The target is a DUF1579 domain-containing protein from Chitinophaga.

Target sequence: MENNIQRLKVFEGIWQTKGTGRQEPVITVEGTDTYKWFPGGHFMEHWVDVKMGKEHMQALEMISYDPEKKQFFLQYWNNTGSMSAMHGTVEGNSWTFFSETERGTFTFSADGRQITGTWEQSEDGGKTWKPWMDMVLTKTA

Starting nanobody binder, numbered sequentially along the chain: QVQLVESGGALVQPGGSLRLSCAASGFTHPILVIRWYRQAPGKEREWVAGMTADGDETSYEDSVKGRFTISRDDARNTVYLQMNSLKPEDTAVYYCNVRNFGSYWGQGTQVTVSS

Predicted starting complex, target first:
């Protein structure tokens, strides 16, 4: 039986992150995203350390797998005291992260050292989606 | 709970001025960008103006440049749209939008420019 949490291994490491908003005035994102296994190998830690415009955003995201839903579950806490959650699925080298109003689709390059993706927003309960931010992550360690 | 409330819409004659306000409350994430949109009857919502939260960058749709000014009063968590030299084609419901990781809209305020 395949161990679905181990699919997260492709993320493991340190990534340089760049993001560019699609609407004027343009928001930029720059910083690092770090993924490492929590001891025991049942959860992956994702640490966010980026600037969005002039705002410094730091966050911890813990990633687990829900075998009943056959989905990843992502719980997020940040330096402003906010918390949220998302779900994730993967097909091939493409990952989809989503909530009721946000959806991100991220694809690994063939060598696994670059992730490209787009964040989208829905205002109608997931019936239509509008892209708002493009992302590139480049592995540095 | 996040709330955005627009106000200041009115009926004005061509050439008149209005200042719209957007009062923001309940945000726990830093605001990144504030934008004004408008929607005329039978048309899609269109972008009008925007500013980065720090105020360093502003931008405007071509038809309002020089007539409309977006601004922010940090102490009151309020964003303004000063509209001068109003024309009948500016008639619309005006919405403010706030972007952080999410996107939030007010209910809108009606501006009608007619003689």
């Amino acid at each position: 039986m395949e161990n679905n949490i181990q699919r997260l291994k492709v993320f493991e490491g340190i990534w340089q992150t760049k993001g560019t908003g699609r609407q004027e005035p343009v928001i930029t994102v720059e910083g690092t995203d770090t993924y490492k296994w929590f001891p025991g190998g049942h959860f992956m830690e994702h640490w966010v350390d980026v600037k969005m415009g002039k705002e410094h955003m730091q966050a911890l995201e813990m990633i687990s797998y829900d075998p009943e839903k056959k989905q990843f579950f992502l719980q997020y806490w940040n330096n402003t005291g906010s918390m949220s959650a998302m779900h994730g699925t993967v097909e091939g080298n493409s990952w989809t992260f989503f909530s009721e109003t946000e959806r991100g689709t991220f694809t690994f390059s063939a060598d696994g050292r670059q992730i490209t993706g787009t964040w989208e927003q829905s205002e109608d309960g997931g019936k239509t989606w509008k892209p708002w931010m493009d992302m590139v992550l480049t592995k540095t360690a | 709970q996040v709330q955005l409330v627009e106000s200041g819409g009115a009926l004005v004659q061509p050439g008149g001025s209005l200042r719209l306000s957007c009062a923001a409350s309940g945000f726990t994430h830093p605001i990144l960008v504030i934008r004004w949109y408008r929607q005329a009857p039978g048309k899609e919502r269109e972008w009008v103006a925007g500013m980065t939260a720090d105020g360093d960058e502003t931008s405007y749709e071509d038809s309002v440049k020089g007539r409309f000014t977006i601004s922010r009063d940090d102490a009151r968590n309020t964003v303004y749209l000063q509209m001068n030299s109003l024309k009948p084609e500016d008639t619309a419901v005006y919405y403010c939008n706030v972007r952080n990781f999410g996107s939030y809209w007010g209910q809108g305020t009606q501006v009608t420019v007619s003689s």

Every structure and binding outcome described here comes from computation rather than experiment.

## Mutant 1: Gly50→Asp

The binder's Gly50, in CDR2, only grazes target Pro25. Gly50→Asp is predicted to weaken binding greatly. The mutant has no reliable bound model, so its contacts cannot be read. There may be too little room here for a side chain.

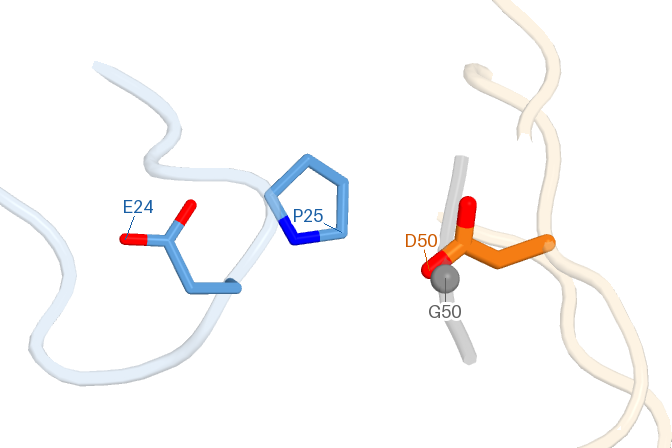
Gly50→Asp near target Glu24 and Pro25, with the old residue gray, the new one orange and target residues blue. These views use one predicted model apiece and draw its polar contacts as dashes; the text goes by what most predictions agree on, which may be fewer bonds.

## Mutant 2: Gly50→Pro

The same glycine beside target Pro25 now becomes proline. With Gly50→Pro installed, the nanobody is expected to be a far inferior binder. Again, no dependable pose emerges. Since charged and uncharged replacements both fail, glycine's small size or backbone freedom probably matters.

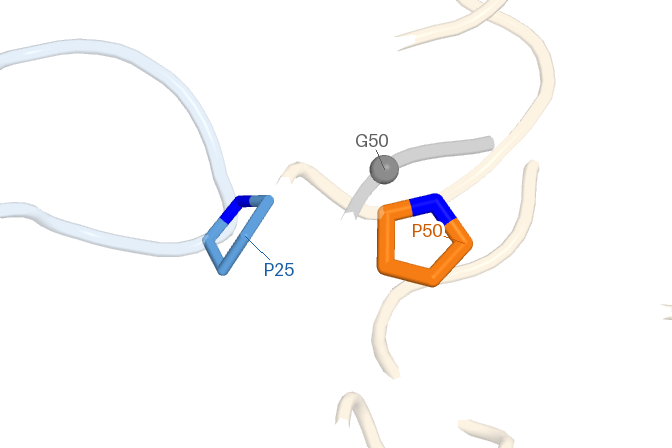
Gly50→Pro near target Pro25, with the mutant laid onto the earlier design's pose.

## Mutant 3: Thr28→Arg/Thr52→Gly

Thr28 in CDR1 makes a backbone hydrogen bond with target Thr80, while Thr52 in CDR2 rests against target Pro25. Note that the pair sharply lowers predicted affinity.

Arg28 forms a salt bridge with target Glu61 and contacts target Tyr76 and Met86, while Gly52 has no stable partner. The pose shifts, costing binder His29 its contact with target Ser82 and binder Arg35 its hydrogen bond to target Gln23. These losses may outweigh the new contacts, though neither change can be blamed separately.

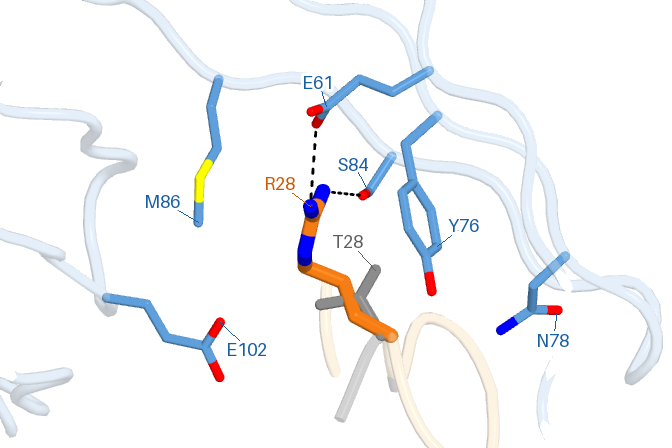
Thr28→Arg near target Glu61, Tyr76 and Met86, with the old binder laid onto the new pose.

## Mutant 4: Gly102→Asn/Ser103→Gly

In CDR3, Gly102 brushes target Glu102 and Gln121, and Ser103 lies against that glutamine. Gly102→Asn/Ser103→Gly strengthens predicted binding, and this mutant becomes the current lead.

Asn102 only skims target Glu102, but Gly103 makes a backbone hydrogen bond with target Gln121. Framework Trp47 also gains a hydrogen bond to the backbone of target Glu24. The pair may let the binder settle into better bonding geometry, but the credit cannot be divided.

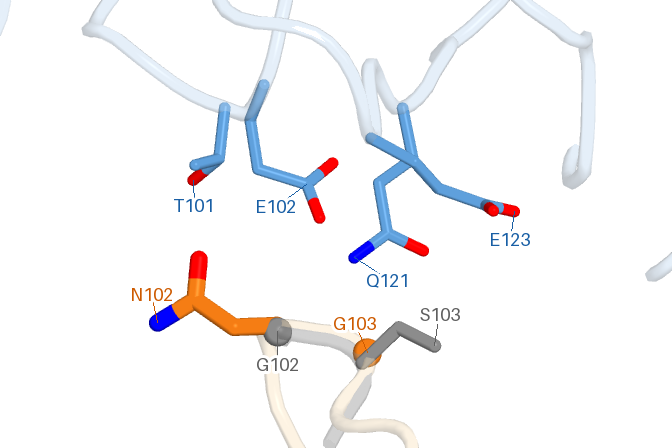
Gly102→Asn/Ser103→Gly with target Thr101, Glu102, Gln121 and Glu123.

## Mutant 5: Leu32→Val

Leu32 in CDR1 sits against target Ile27, Met52 and Glu55. With Leu32→Val installed, the nanobody is modelled as a superior binder, and the change joins the current lead.

Val32 keeps the contacts with target Ile27 and Met52. A shorter nonpolar side chain plausibly fits this hydrophobic patch with less crowding.

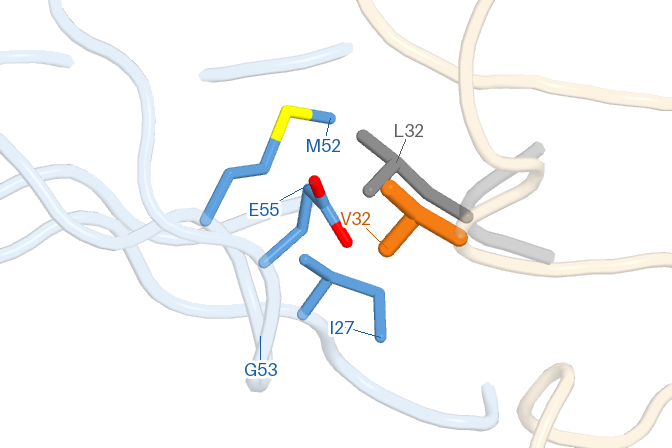
Leu32→Val beside target Ile27, Met52 and Glu55.

## Mutant 6: Arg99→Asn

Arg99 in CDR3 forms a salt bridge with target Glu102, hydrogen-bonds to target Gln121 and leans on target Met52 and Trp132. Note that Arg99→Asn weakens computed affinity, so it is dropped.

Asn99 makes no lasting contact, and new hydrogen bonds from binder Thr28 and Asn100 apparently do not compensate. The position seems to need arginine's reach and positive charge.

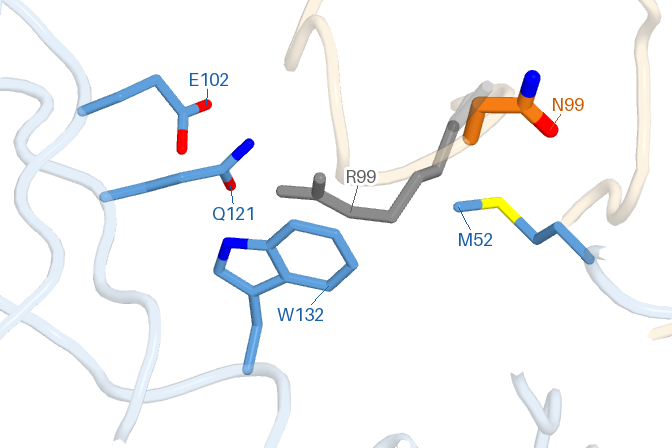
Arg99→Asn with target Met52, Glu102, Gln121 and Trp132.

## Mutant 7: Asn100→Pro

Asn100 in CDR3 has only glancing contact with target Met52. Asn100→Pro weakens predicted binding relative to the current lead.

Pro100 is just as peripheral, but neighbouring Phe101 leaves target Met57 and meets target Trp119 and Trp132. Proline restricts the backbone and removes a polar side chain, either of which could reshape the loop unfavorably.

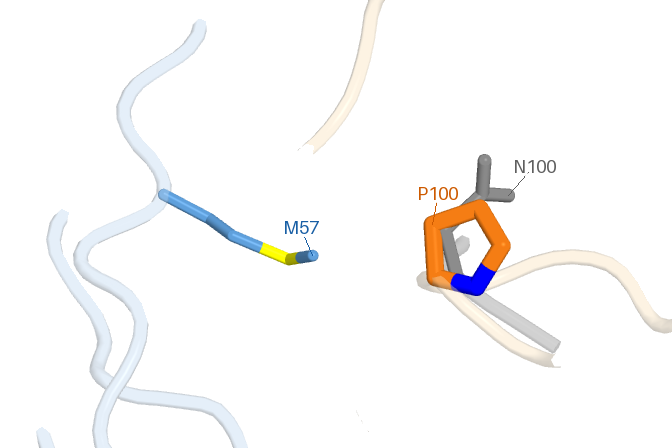
Asn100→Pro with target Met57.

## Mutant 8: Pro30→Gln

Pro30 in CDR1 rests on target Glu55. With Pro30→Gln installed, the nanobody is expected to be a roughly equivalent binder, and the current lead stands.

Gln30 keeps that contact, although binder Phe101 loses touch with target Met52. Proline's ring appears dispensable here.

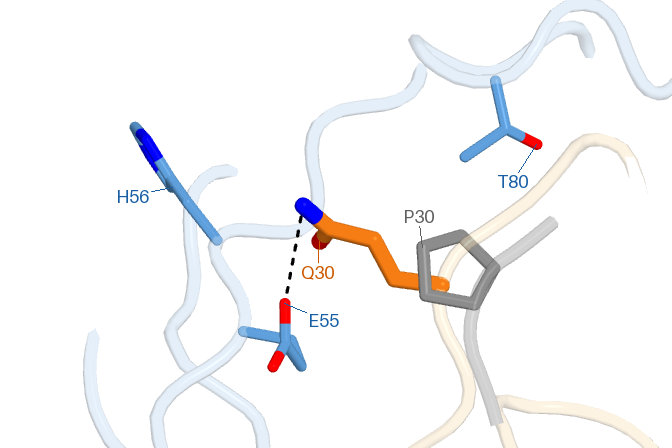
Pro30→Gln near target Glu55, His56 and Thr80.

## Mutant 9: Asp54→Ser

Asp54 in CDR2 lies against target Lys54 and forms a salt bridge with it. Note that Asp54→Ser leaves predicted affinity about as is, so the current lead keeps aspartate.

Ser54 hardly reaches the lysine. The bridge may be worth little, as is common when charged groups can interact with water instead.

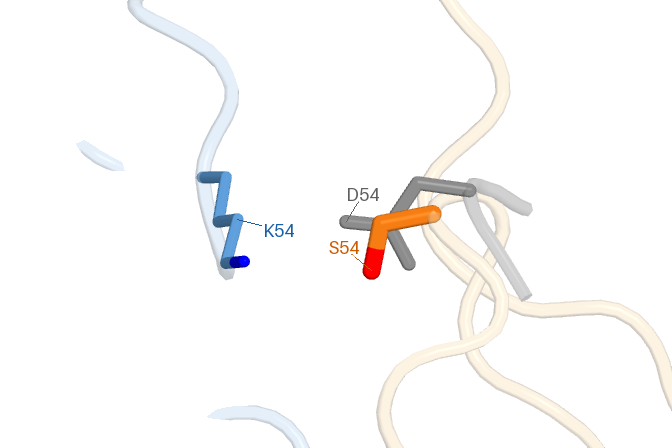
Asp54→Ser beside target Lys54.

## Mutant 10: Phe101→Leu

Phe101 in CDR3 nestles against target Met52 and Met57. Phe101→Leu leaves modelled binding essentially unchanged, and the current lead stays.

Leu101 contacts target Met57 and Tyr76. One set of hydrophobic contacts seems to substitute for another, with no need for an aromatic ring on the binder.

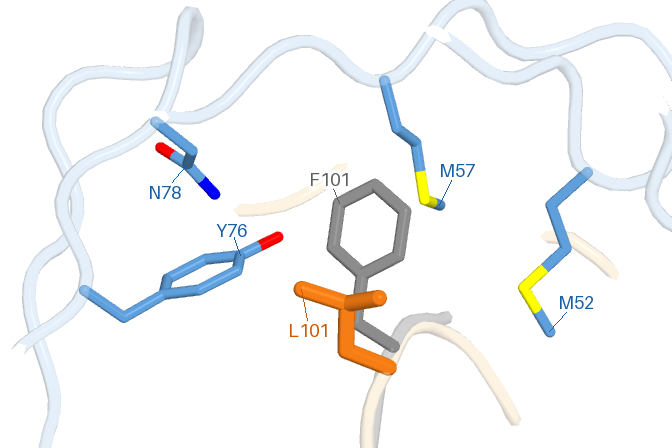
Phe101→Leu among target Met52, Met57, Tyr76 and Asn78.

## Mutant 11: His29→Asp/Phe101→Leu

In the current lead, His29 of CDR1 lies against target Thr80 and Ser82, and Phe101 against target Met52 and Met57. With both changes installed, the nanobody is predicted to be a superior binder, and it becomes the current lead.

Asp29 hydrogen-bonds to target Asn78, Thr80 and Ser82, while Leu101 again meets target Met57 and Tyr76. Because Phe101→Leu alone is neutral, the gain points to Asp29, at least alongside Leu101. Its carboxylate likely suits this cluster of amide and hydroxyl donors.

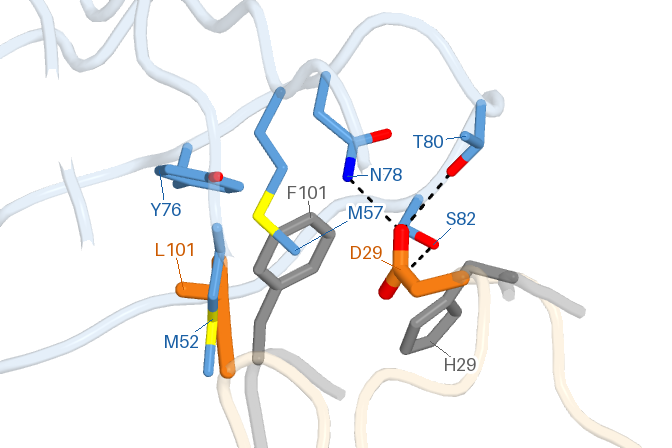
His29→Asp/Phe101→Leu with target Met57, Tyr76, Asn78, Thr80 and Ser82.

## Mutant 12: Asn100→Leu

The binder's Asn100 now brushes target Met52 and Trp132. Note that Asn100→Leu lowers expected affinity, so it is not kept.

Leu100 scarcely meets target Met52. In CDR1, Pro30 and Val32 lose the contacts they make in the current lead with target Thr80 and Glu55, respectively. Taken with the proline result, this suggests that asparagine supports the arrangement of the loops.

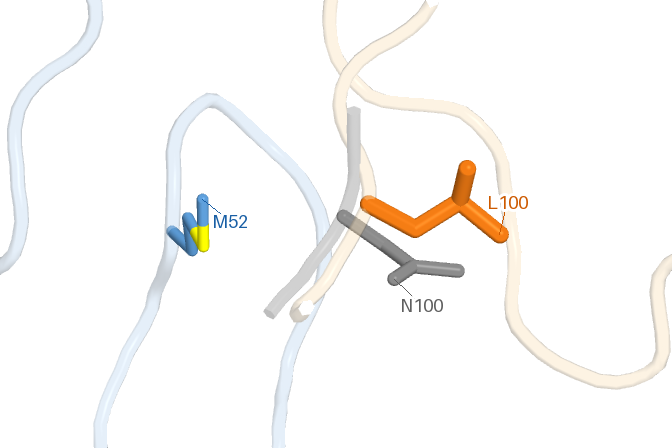
Asn100→Leu near target Met52.

## Mutant 13: Thr28→Leu/Met51→Tyr

The binder's Thr28 lightly touches target Thr80 and Ser82, and Met51 in CDR2 grazes target Pro25. Thr28→Leu/Met51→Tyr weakens predicted binding, and the current lead stands.

Leu28 makes a backbone hydrogen bond with target Thr80, while Tyr51 remains at the fringe of target Pro25. These contacts do not explain the decline.

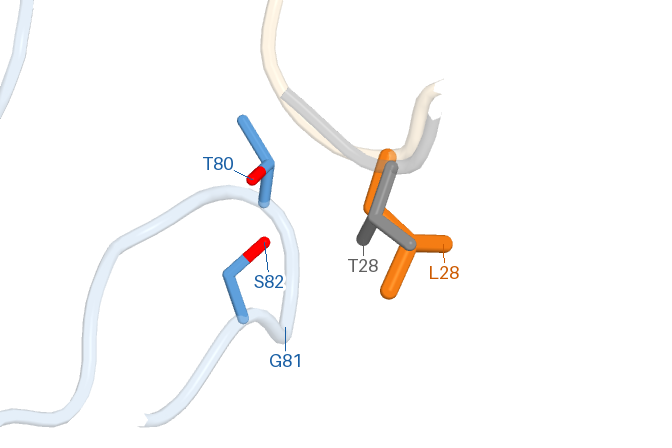
Thr28→Leu beside target Thr80, Gly81 and Ser82.

## Mutant 14: Glu57→Trp/Asn100→Arg

Glu57 in CDR2 just reaches target Pro25, and binder Asn100 skims target Met52 and Trp132. With this pair installed, the nanobody is modelled as a much poorer binder than the current lead.

Trp57 settles on target Pro25 while binder Thr52 loses its contact there, and Arg100 gains no firm partner. Displacing Thr52 or removing Asn100 could each contribute, but this mutant cannot separate them.

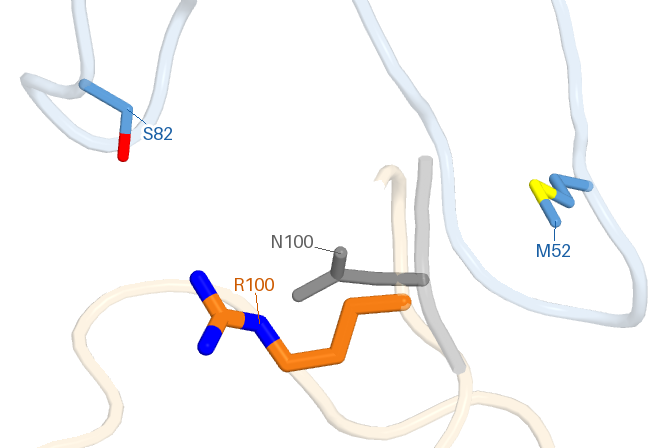
Asn100→Arg with target Met52 and Ser82.

## Mutant 15: Arg35→Thr/Asp54→Trp

Arg35 in CDR1 hydrogen-bonds to the backbone of target Gln23, Glu24 and Pro25, while binder Asp54 pairs with target Lys54. Note that these changes greatly weaken predicted affinity, and neither is kept.

Thr35 has no persistent contact, and Trp54 trades the salt bridge for packing against target Gly53 and Lys54. Since serine is tolerated at binder position 54, losing Arg35 is the likelier cause, although tryptophan's bulk may also hurt.

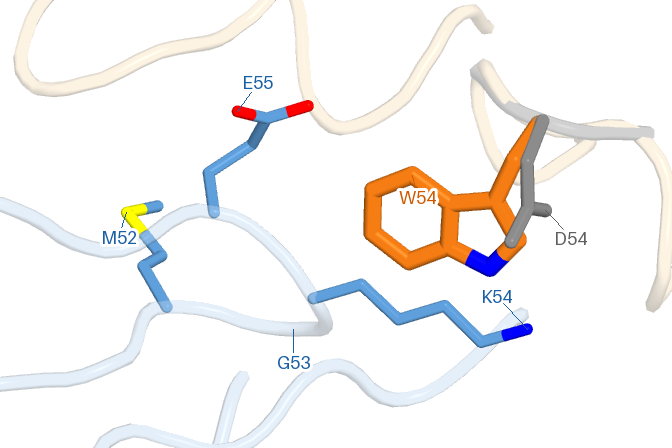
Asp54→Trp near target Gly53 and Lys54.

## What this target wants

The best design is mutant 11, which carries His29→Asp/Leu32→Val/Phe101→Leu/Gly102→Asn/Ser103→Gly. It has a confidently modelled interface and is predicted to bind far better than the starting nanobody.

Final sequence: QVQLVESGGALVQPGGSLRLSCAASGFTDPIVVIRWYRQAPGKEREWVAGMTADGDETSYEDSVKGRFTISRDDARNTVYLQMNSLKPEDTAVYYCNVRNLNGYWGQGTQVTVSS

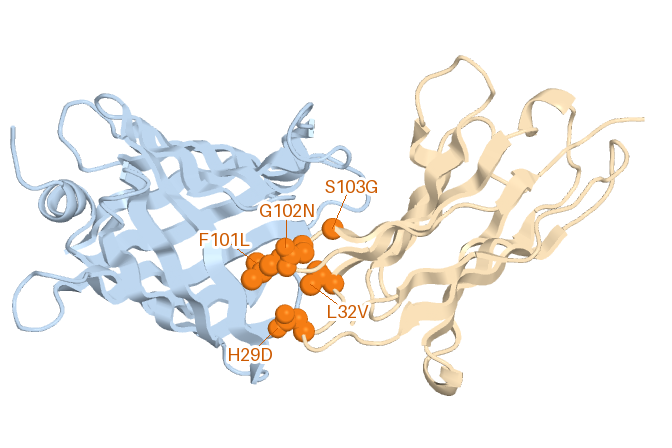
The final complex, with the target pale blue, the binder pale orange and side chains that differ from the start as orange spheres.

The predictions favor polar residues matched to particular target sites. Binder Asp29 serves the target's Asn78, Thr80 and Ser82, and the long, positive Arg99 reaches target Glu102 and Gln121. Binder Arg35, helped by Trp47, holds the backbone of the target loop from Gln23 to Pro25. Binder Asn102 and Gly103 are favored as a pair, with a backbone hydrogen bond to target Gln121.

For the hydrophobic contacts, modest nonpolar side chains appear sufficient. Valine is preferred to leucine at binder position 32, against target Ile27 and Met52, while leucine and phenylalanine do about equally well at position 101, against target Met57. The binder also tolerates glutamine at 30 and serine at 54.

The predictions disfavor shortening binder Arg99 and, less certainly, Arg35. They also favor keeping binder Gly50 and Asn100, although both hardly touch the target. Every mutant that introduces arginine, tyrosine or tryptophan fares worse, though always alongside another change. New contacts alone are therefore a poor guide, and a change must also be judged by what it disturbs.